# Reshaping a minibinder against a CHAD domain-containing protein

The target is a CHAD domain-containing protein from Hippea.

Target sequence: MALEIERRYLLLPLRVEYFLKMFGMNFEKYEIVQSYLLRDGKLGRIRKLNDKYFLTIKKGEGLVREEYEDEITEDIYKNILNSSDDVKTLYKTRYVVNIDSYDYEFDEFEDKLKGLVLLEVEFKNEKEALNFNLNNSLKNVIVKEVTDDRRFDNSNLAISQTLPYL

Starting binder: DNPKKDEYKYRMYLLTKNFKHDEESVEKIRNLIKEIKKDLKDNKSKYTKKEYEEIKSLYSFFKKLFKQIVKEYKEYVKEKQ

Computed backbone of the complex, before any changes:
């Protein structure tokens, strides 16, 4: 789907895999290297997700965004990186858990952003997103909802390389 | 709404965010958890039932978080050897 609808939460700096196993949750794990580059005034994103590579363009911000994503070859991925001078890269491990038919995406950031943990929940439509109530078992780990705080957008995190102050 | 729960959670967030991989950082977290335990014991009557149960739940979660933090700290120290 070209339309992305999500809410975002800042979590306590926990080890997500340990947390999920402790609560008996099944998850899919993805190692992500995500690079941002600015070209002709547009922000592009290339991403290595395990052994796959993607080129992404996002338009908009906050709750509902347009997203266009194509899988690319490793050679194209490397060529884009090597041909770009001002690339901002972040590293994270993503754990995906399906709870009550919602995909919960736990992002544990690495390297210079180590200690940052974000939860994103994906929705099929805006009505579901607006009426969504977070699973009660997660309320102890949520510090704050940051859906509309642009400092927590991955592109801005990649640029700042620092954990935002609350 | 539970102001004390929010305070404890924010304090834990700051301690974990500013963690320096040293004994002082571990002790600060341990001391916060001990403080919450004492608060639950000494001040039960000052909380509504809902407030108390929420703080107790947070305390139980923080103990699990602390075990993870201590484990990672010990691994960090071992690798530096």
């Amino acid at each position: 789907m070209a339309l992305e609808i999500e809410r975002r939460y800042l979590l306590l700096p926990l080890r997500v895999e340990y947390f999920l196993k402790m609560f008996g949750m099944n998850f899919e794990k993805y190692e992500i290297v995500q690079s941002y580059l600015l070209r002709d005034g547009k922000l592009g994103r290339i991403r290595k997700l395990n052994d796959k590579y993607f080129l992404t363009i996002k338009k908009g911000e906050g709750l509902v965004r347009e997203e266009y994503e194509d899988e690319i070859t490793e050679d194209i991925y490397k060529n884009i990186l090597n041909s770009s001078d001002d690339v901002k890269t972040l590293y994270k491990t993503r754990y995906v858990v399906n709870i009550d038919s919602y995909d919960y995406e736990f992002d544990e950031f690495e390297d210079k952003l180590k200690g940052l943990v974000l939860l994103e929940v994906e929705f099929k439509n805006e009505k579901e997103a607006l009426n969504f109530n977070l699973n009660n078992s997660l309320k102890n780990v949520i510090v704050k909802e940051v859906t509309d705080d642009r400092r927590f957008d991955n592109s801005n995190l990649a640029i700042s390389q620092t954990l935002p102050y609350l | 709404d539970n102001p004390k729960k929010d305070e404890y959670k924010y304090r834990m967030y700051l301690l974990t965010k500013n963690f320096k991989h040293d004994e002082e950082s571990v002790e600060k977290i341990r001391n916060l958890i001990k403080e919450i335990k004492k608060d639950l014991k000494d001040n039960k009557s000052k909380y509504t039932k809902k407030e108390y149960e929420e703080i107790k739940s947070l305390y139980s979660f923080f103990k699990k978080l602390f075990k993870q933090i201590v484990k990672e700290y010990k691994e960090y120290v071992k690798e530096k050897q």

All structures and outcomes described here are predictions from computation, and none has been checked by experiment.

## Contacts with target N140 and L166

The first design makes the substitution L58G in binder helix 3, where the leucine rests against target N140. The change is predicted to be tolerated, with no gain, so the starting binder remains the best design so far. Glycine only grazes N140, which suggests that the leucine's contact contributes little.

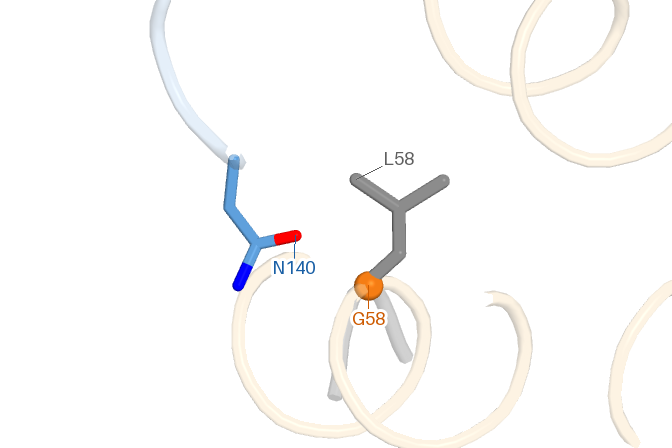
L58G beside target N140, with the old side chain in gray, the new one in orange and target residues in blue. Here and below, any dashes link polar atoms that lie close in one sampled model; the text counts only contacts that most of the models share.

In helix 1, Y10I replaces a tyrosine that lies against target L166. The modelled interface is essentially unchanged, and Y10 stays. Isoleucine makes only faint contact with target V143 and L166, so the ring appears dispensable.

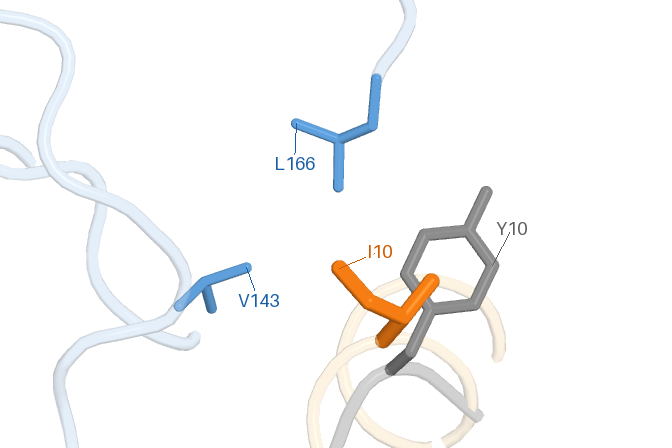
Y10I with target V143 and L166.

K5Y changes a helix 1 lysine that scarcely reaches target N140. The modelled interface improves greatly, and this becomes the best design so far. Y5 lies against target K139 and hydrogen-bonds to the backbone of K139 and N140, as well as to the N140 side chain. Elsewhere, binder K9 settles against target I142, binder K17 bonds to the backbone of target P164, and binder E54 forms a salt bridge with K139. A rigid ring tipped with a hydroxyl probably provides an anchor that the flexible lysine could not.

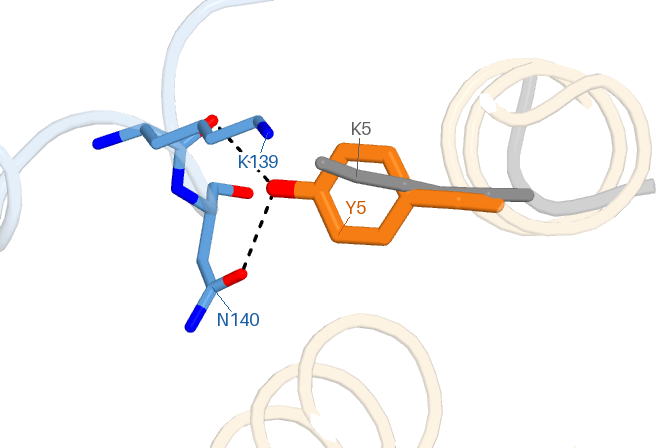
K5Y with target K139 and N140.

Y5Q then exchanges that tyrosine, with its contacts to target K139 and N140, for glutamine. The predicted effect is strongly negative, and Y5 is kept. Glutamine hardly meets N140, and the contacts that binder K9, K17 and E54 had gained disappear. Hydrogen-bonding ability alone is evidently insufficient; the reach and flat surface of tyrosine probably matter too.

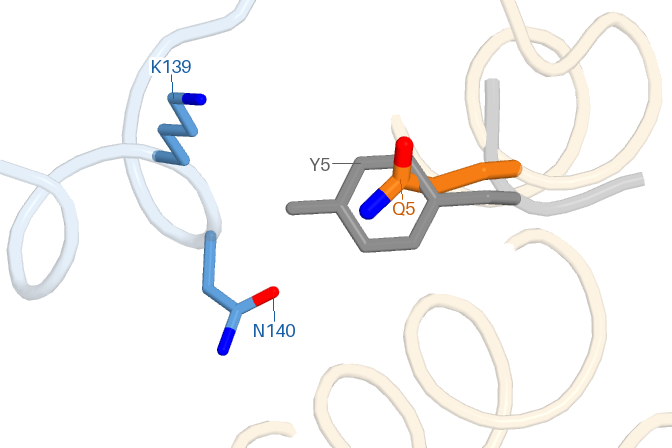
Y5Q with target K139 and N140.

## Helix 1 beside target P13

K17L replaces a lysine that touches target L163 and hydrogen-bonds to the backbone of target P164. The substitution is predicted to be advantageous and joins K5Y in the best design so far. Leucine gives up the hydrogen bond but nestles against target P13, G115 and L163. This largely nonpolar patch probably suits a hydrocarbon side chain better than a charged one.

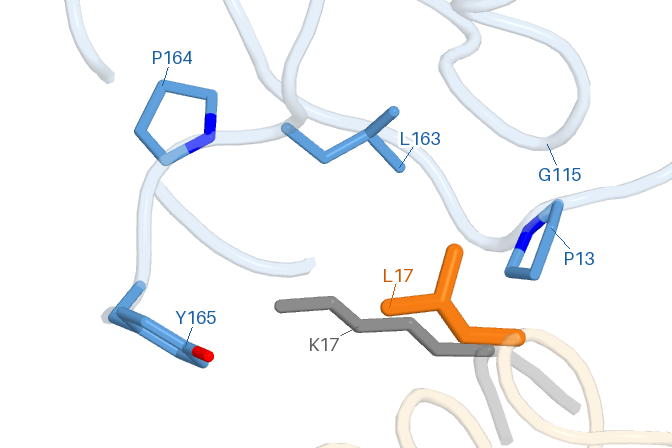
K17L with target P13, G115, L163, P164 and Y165.

Next door, T16L alters a threonine in contact with target P13. The modelled interface improves, and L16 is carried forward with Y5 and L17. The leucine has the same partner, so the gain involves no new target residue. It may cover the proline ring more fully, and leucine also generally favors a helix more than threonine does.

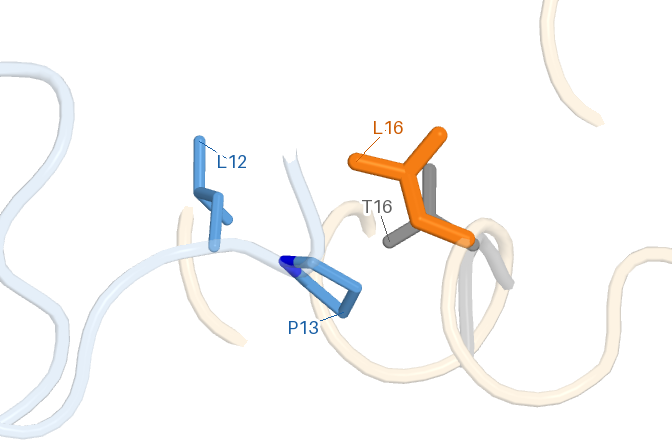
T16L with target L12 and P13.

## Around target Y18 and the patch from L12 to L166

E72Q removes the charge from a helix 3 glutamate that forms a salt bridge with target R15. The predicted effect is neutral, and E72 is retained. Glutamine loses the bridge and leans on target Y18 instead. Either the new contact compensates or the ion pair is worth little, as is common on protein surfaces.

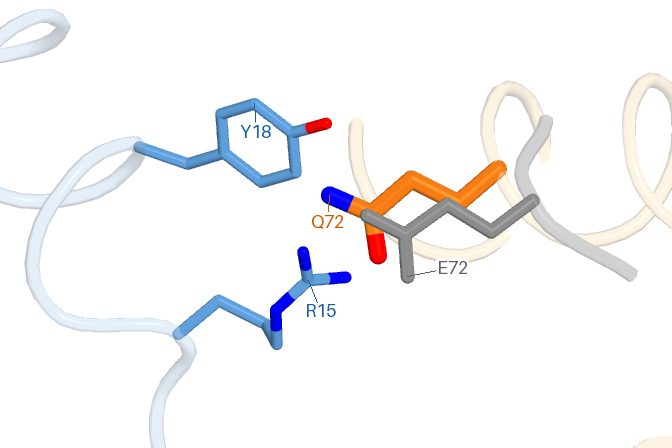
E72Q with target R15 and Y18.

Y13F takes the hydroxyl off a helix 1 tyrosine that sits among target L10, L12, P13, V143 and L166. The modelled interface holds steady, and Y13 stays. Phenylalanine keeps all of these partners, suggesting that the ring does the work in this hydrophobic patch.

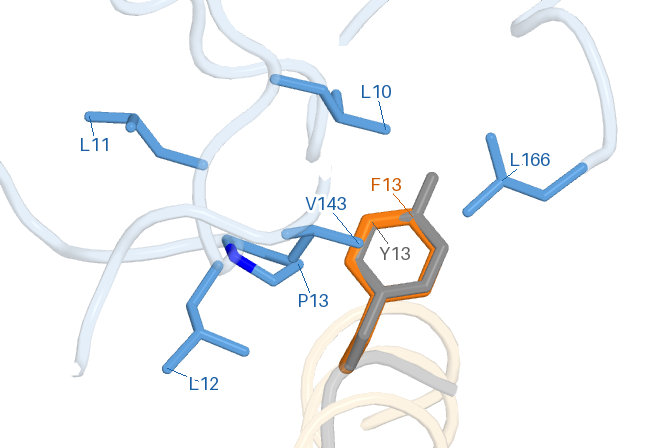
Y13F with target L10, L11, L12, P13, V143 and L166.

Back in helix 3, Q68F replaces a glutamine that both touches and hydrogen-bonds to target Y18. The substitution is predicted to make no real difference and is not adopted. Phenylalanine still lies against Y18 but has no hydrogen bond, so aromatic contact may roughly balance the lost polar one.

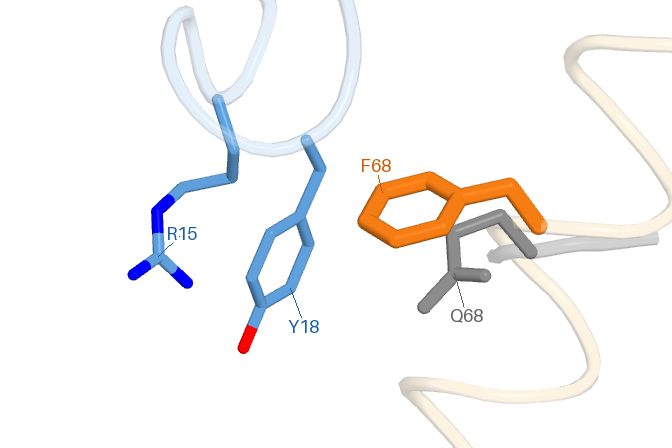
Q68F with target R15 and Y18.

Q68I swaps the same glutamine beside target Y18 for a branched aliphatic residue. This is predicted to be tolerated without benefit, leaving Q68 in place. Isoleucine contacts target Y18 and M22, while binder Y5 loses its bond to the backbone of target N140. Position 68 seems to accept polar, aromatic and aliphatic side chains alike.

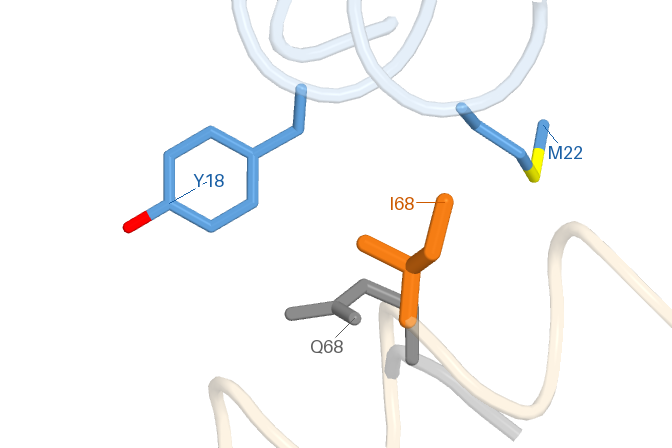
Q68I with target Y18 and M22.

F62L shrinks a helix 3 phenylalanine that only brushes target L12. The modelled interface neither improves nor deteriorates, and F62 remains. Leucine has no consistent contact with the target, but there was probably little to lose.

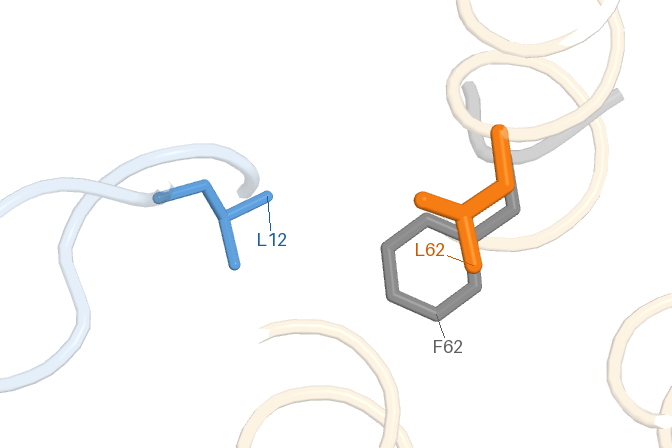
F62L with target L12.

Y10N puts a small polar residue in place of the binder tyrosine resting on target L166. The predicted effect is negligible, so the best design so far stands. Asparagine just skims target V143, and binder K9 no longer rests against target I142. As with isoleucine, giving up close contact with L166 from this position appears to cost little.

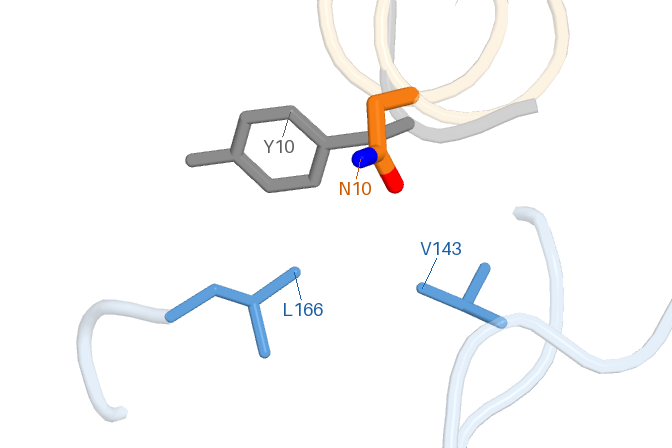
Y10N with target V143 and L166.

## Target K139 to V143 and the loop at L12 and P13

K9Y changes a helix 1 lysine that hydrogen-bonds to the backbone of target K139 and I142 and lies along N140 and I142. The modelled interface deteriorates sharply, and K9 is kept. Y9 touches target L12, N140 and V143 and bonds to the backbone of N140 and I142, while binder Q68 gains contact with target M22. However, the bond from position 9 to K139 is gone, and binder Y5 loses its hydrogen bonds to K139 and N140. The bulky ring probably disturbs the neighboring anchor, which shows why new contacts must be weighed against those they displace.

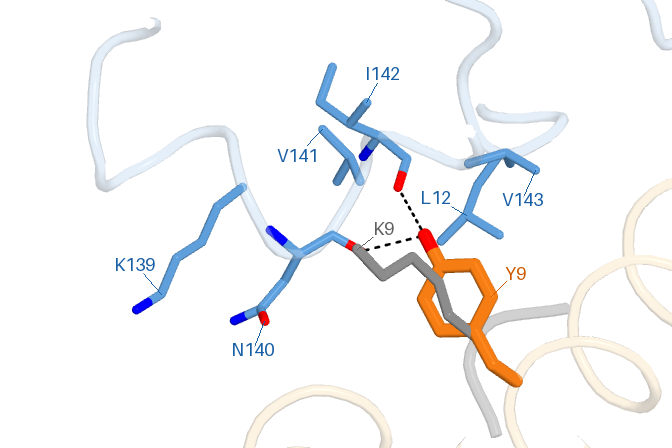
K9Y with target L12, K139, N140, V141, I142 and V143.

Y13L substitutes leucine for the binder ring that spans target L10, L12, P13, V143 and L166. It is predicted to be damaging, so Y13 stays. Leucine keeps P13, V143 and L166 but loses L10 and L12, and binder L17 loses contact with target L163. Since phenylalanine is tolerated here, the patch seems to need the breadth of an aromatic ring as well as its hydrophobicity.

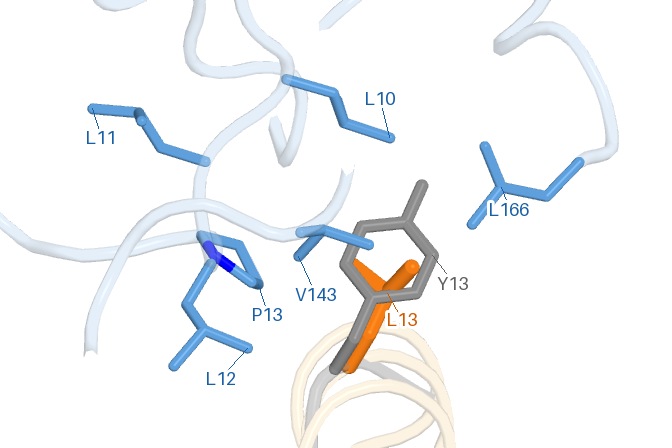
Y13L with target L10, L11, L12, P13, V143 and L166.

F62M returns to the helix 3 phenylalanine and its marginal contact with target L12. The modelled interface is about the same, and the substitution is set aside. Like leucine, methionine finds no lasting partner on the target, consistent with a position that lies at the fringe of the interface.

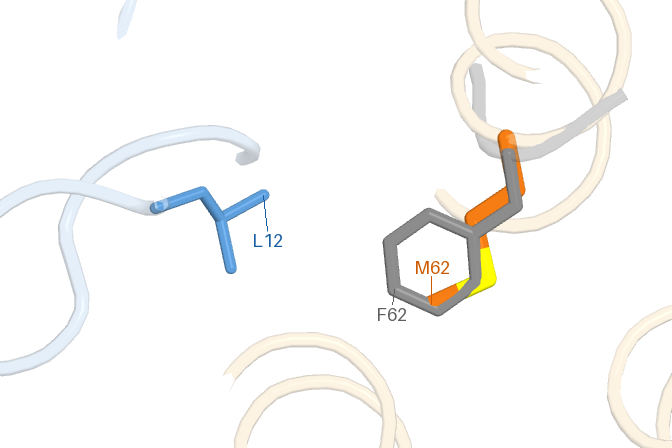
F62M with target L12.

L16F enlarges the helix 1 leucine that sits against target P13. The predicted effect is negative, and the best design so far keeps L16. Phenylalanine still touches P13, so the contacts do not explain the decline. With leucine ahead of both threonine and phenylalanine, this site may prefer a medium-sized aliphatic shape.

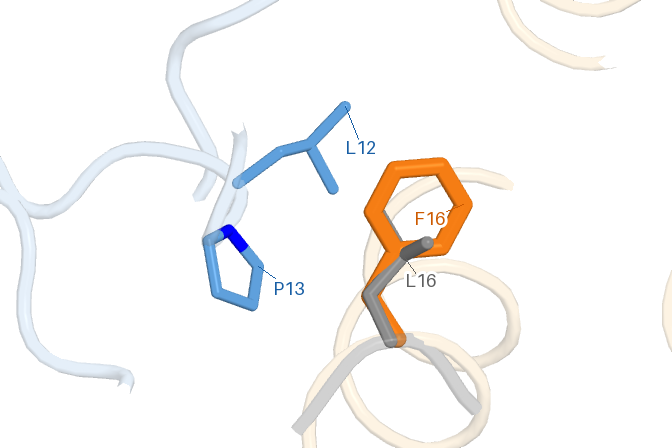
L16F with target L12 and P13.

## Helix 3 beside target K139 and N140

E54D shortens the binder glutamate that pairs with target K139. The substitution is predicted to be tolerated but brings no advantage, and E54 stays. Aspartate preserves the salt bridge, which may explain the result. Binder K50 comes close to the like-charged K139, binder Y5 loses its bond to the backbone of target N140, and binder K9 loses its side-on contact with target I142, all without an evident net cost.

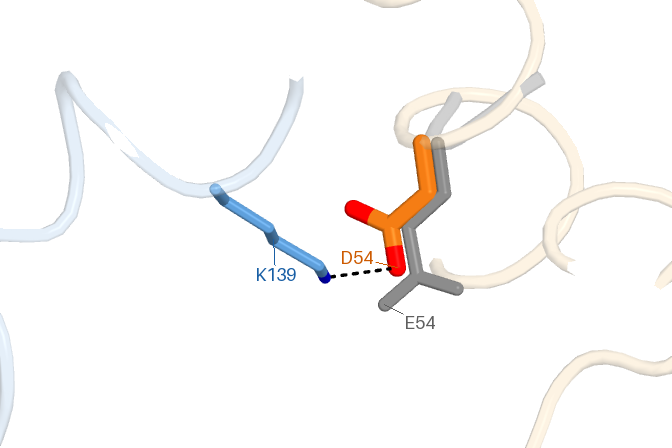
E54D with target K139.

S57Q lengthens a helix 3 serine that hydrogen-bonds to target N140. No clear change is predicted, and S57 is retained. Glutamine makes only glancing contact with N140, and binder Y5 again loses its bond to that residue's backbone. Neither of the lost bonds appears essential.

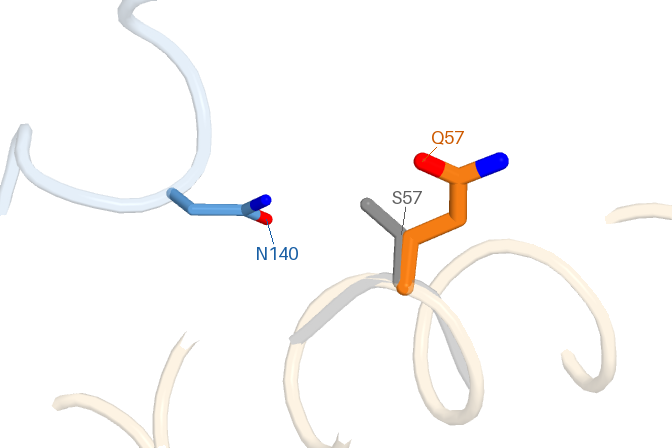
S57Q with target N140.

## The complete interface

The best design overall carries K5Y/T16L/K17L. Its modelled interface is greatly improved over the starting one and is predicted with confidence.

Final binder: DNPKYDEYKYRMYLLLLNFKHDEESVEKIRNLIKEIKKDLKDNKSKYTKKEYEEIKSLYSFFKKLFKQIVKEYKEYVKEKQ

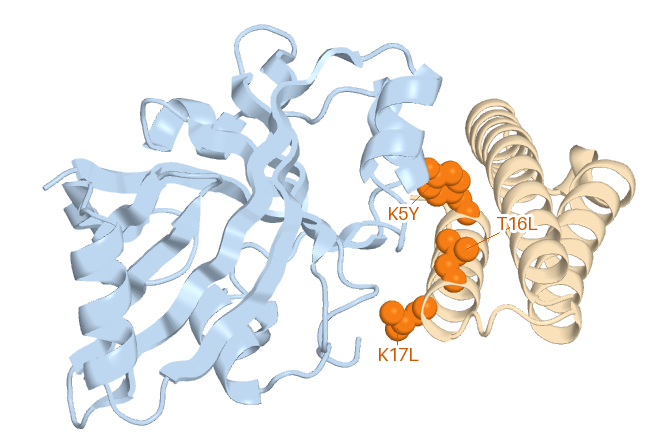
The final complex, with the target in pale blue, the binder in pale orange and the side chains that differ from the start as orange spheres.

Along target K139 to I142, the predictions favor tyrosine at binder position 5 and lysine at position 9, both hydrogen-bonding to the target backbone. Over the hydrophobic patch of target L10, L12, P13, V143 and L166, they favor an aromatic ring at position 13, either tyrosine or phenylalanine. Leucines at positions 16 and 17 extend this nonpolar contact across target P13, with L17 also reaching G115 and L163.

Binder F61 sits against target F19, F23, N140 and V141, binder M12 against target L12, and binder K64 against target M22, but none is varied, so their preferences are unknown. Binder positions 10, 54, 57, 58, 62, 68 and 72 accept the substitutions tried without gaining from them, although position 54 is tested only with acidic residues.

The predictions argue against lysine or glutamine at position 5, tyrosine at 9 and leucine at 13, and against threonine or phenylalanine at 16 and lysine at 17. They favor a binder that grips the target backbone around K139 and N140 and covers the surface around P13 with nonpolar side chains of fitting size.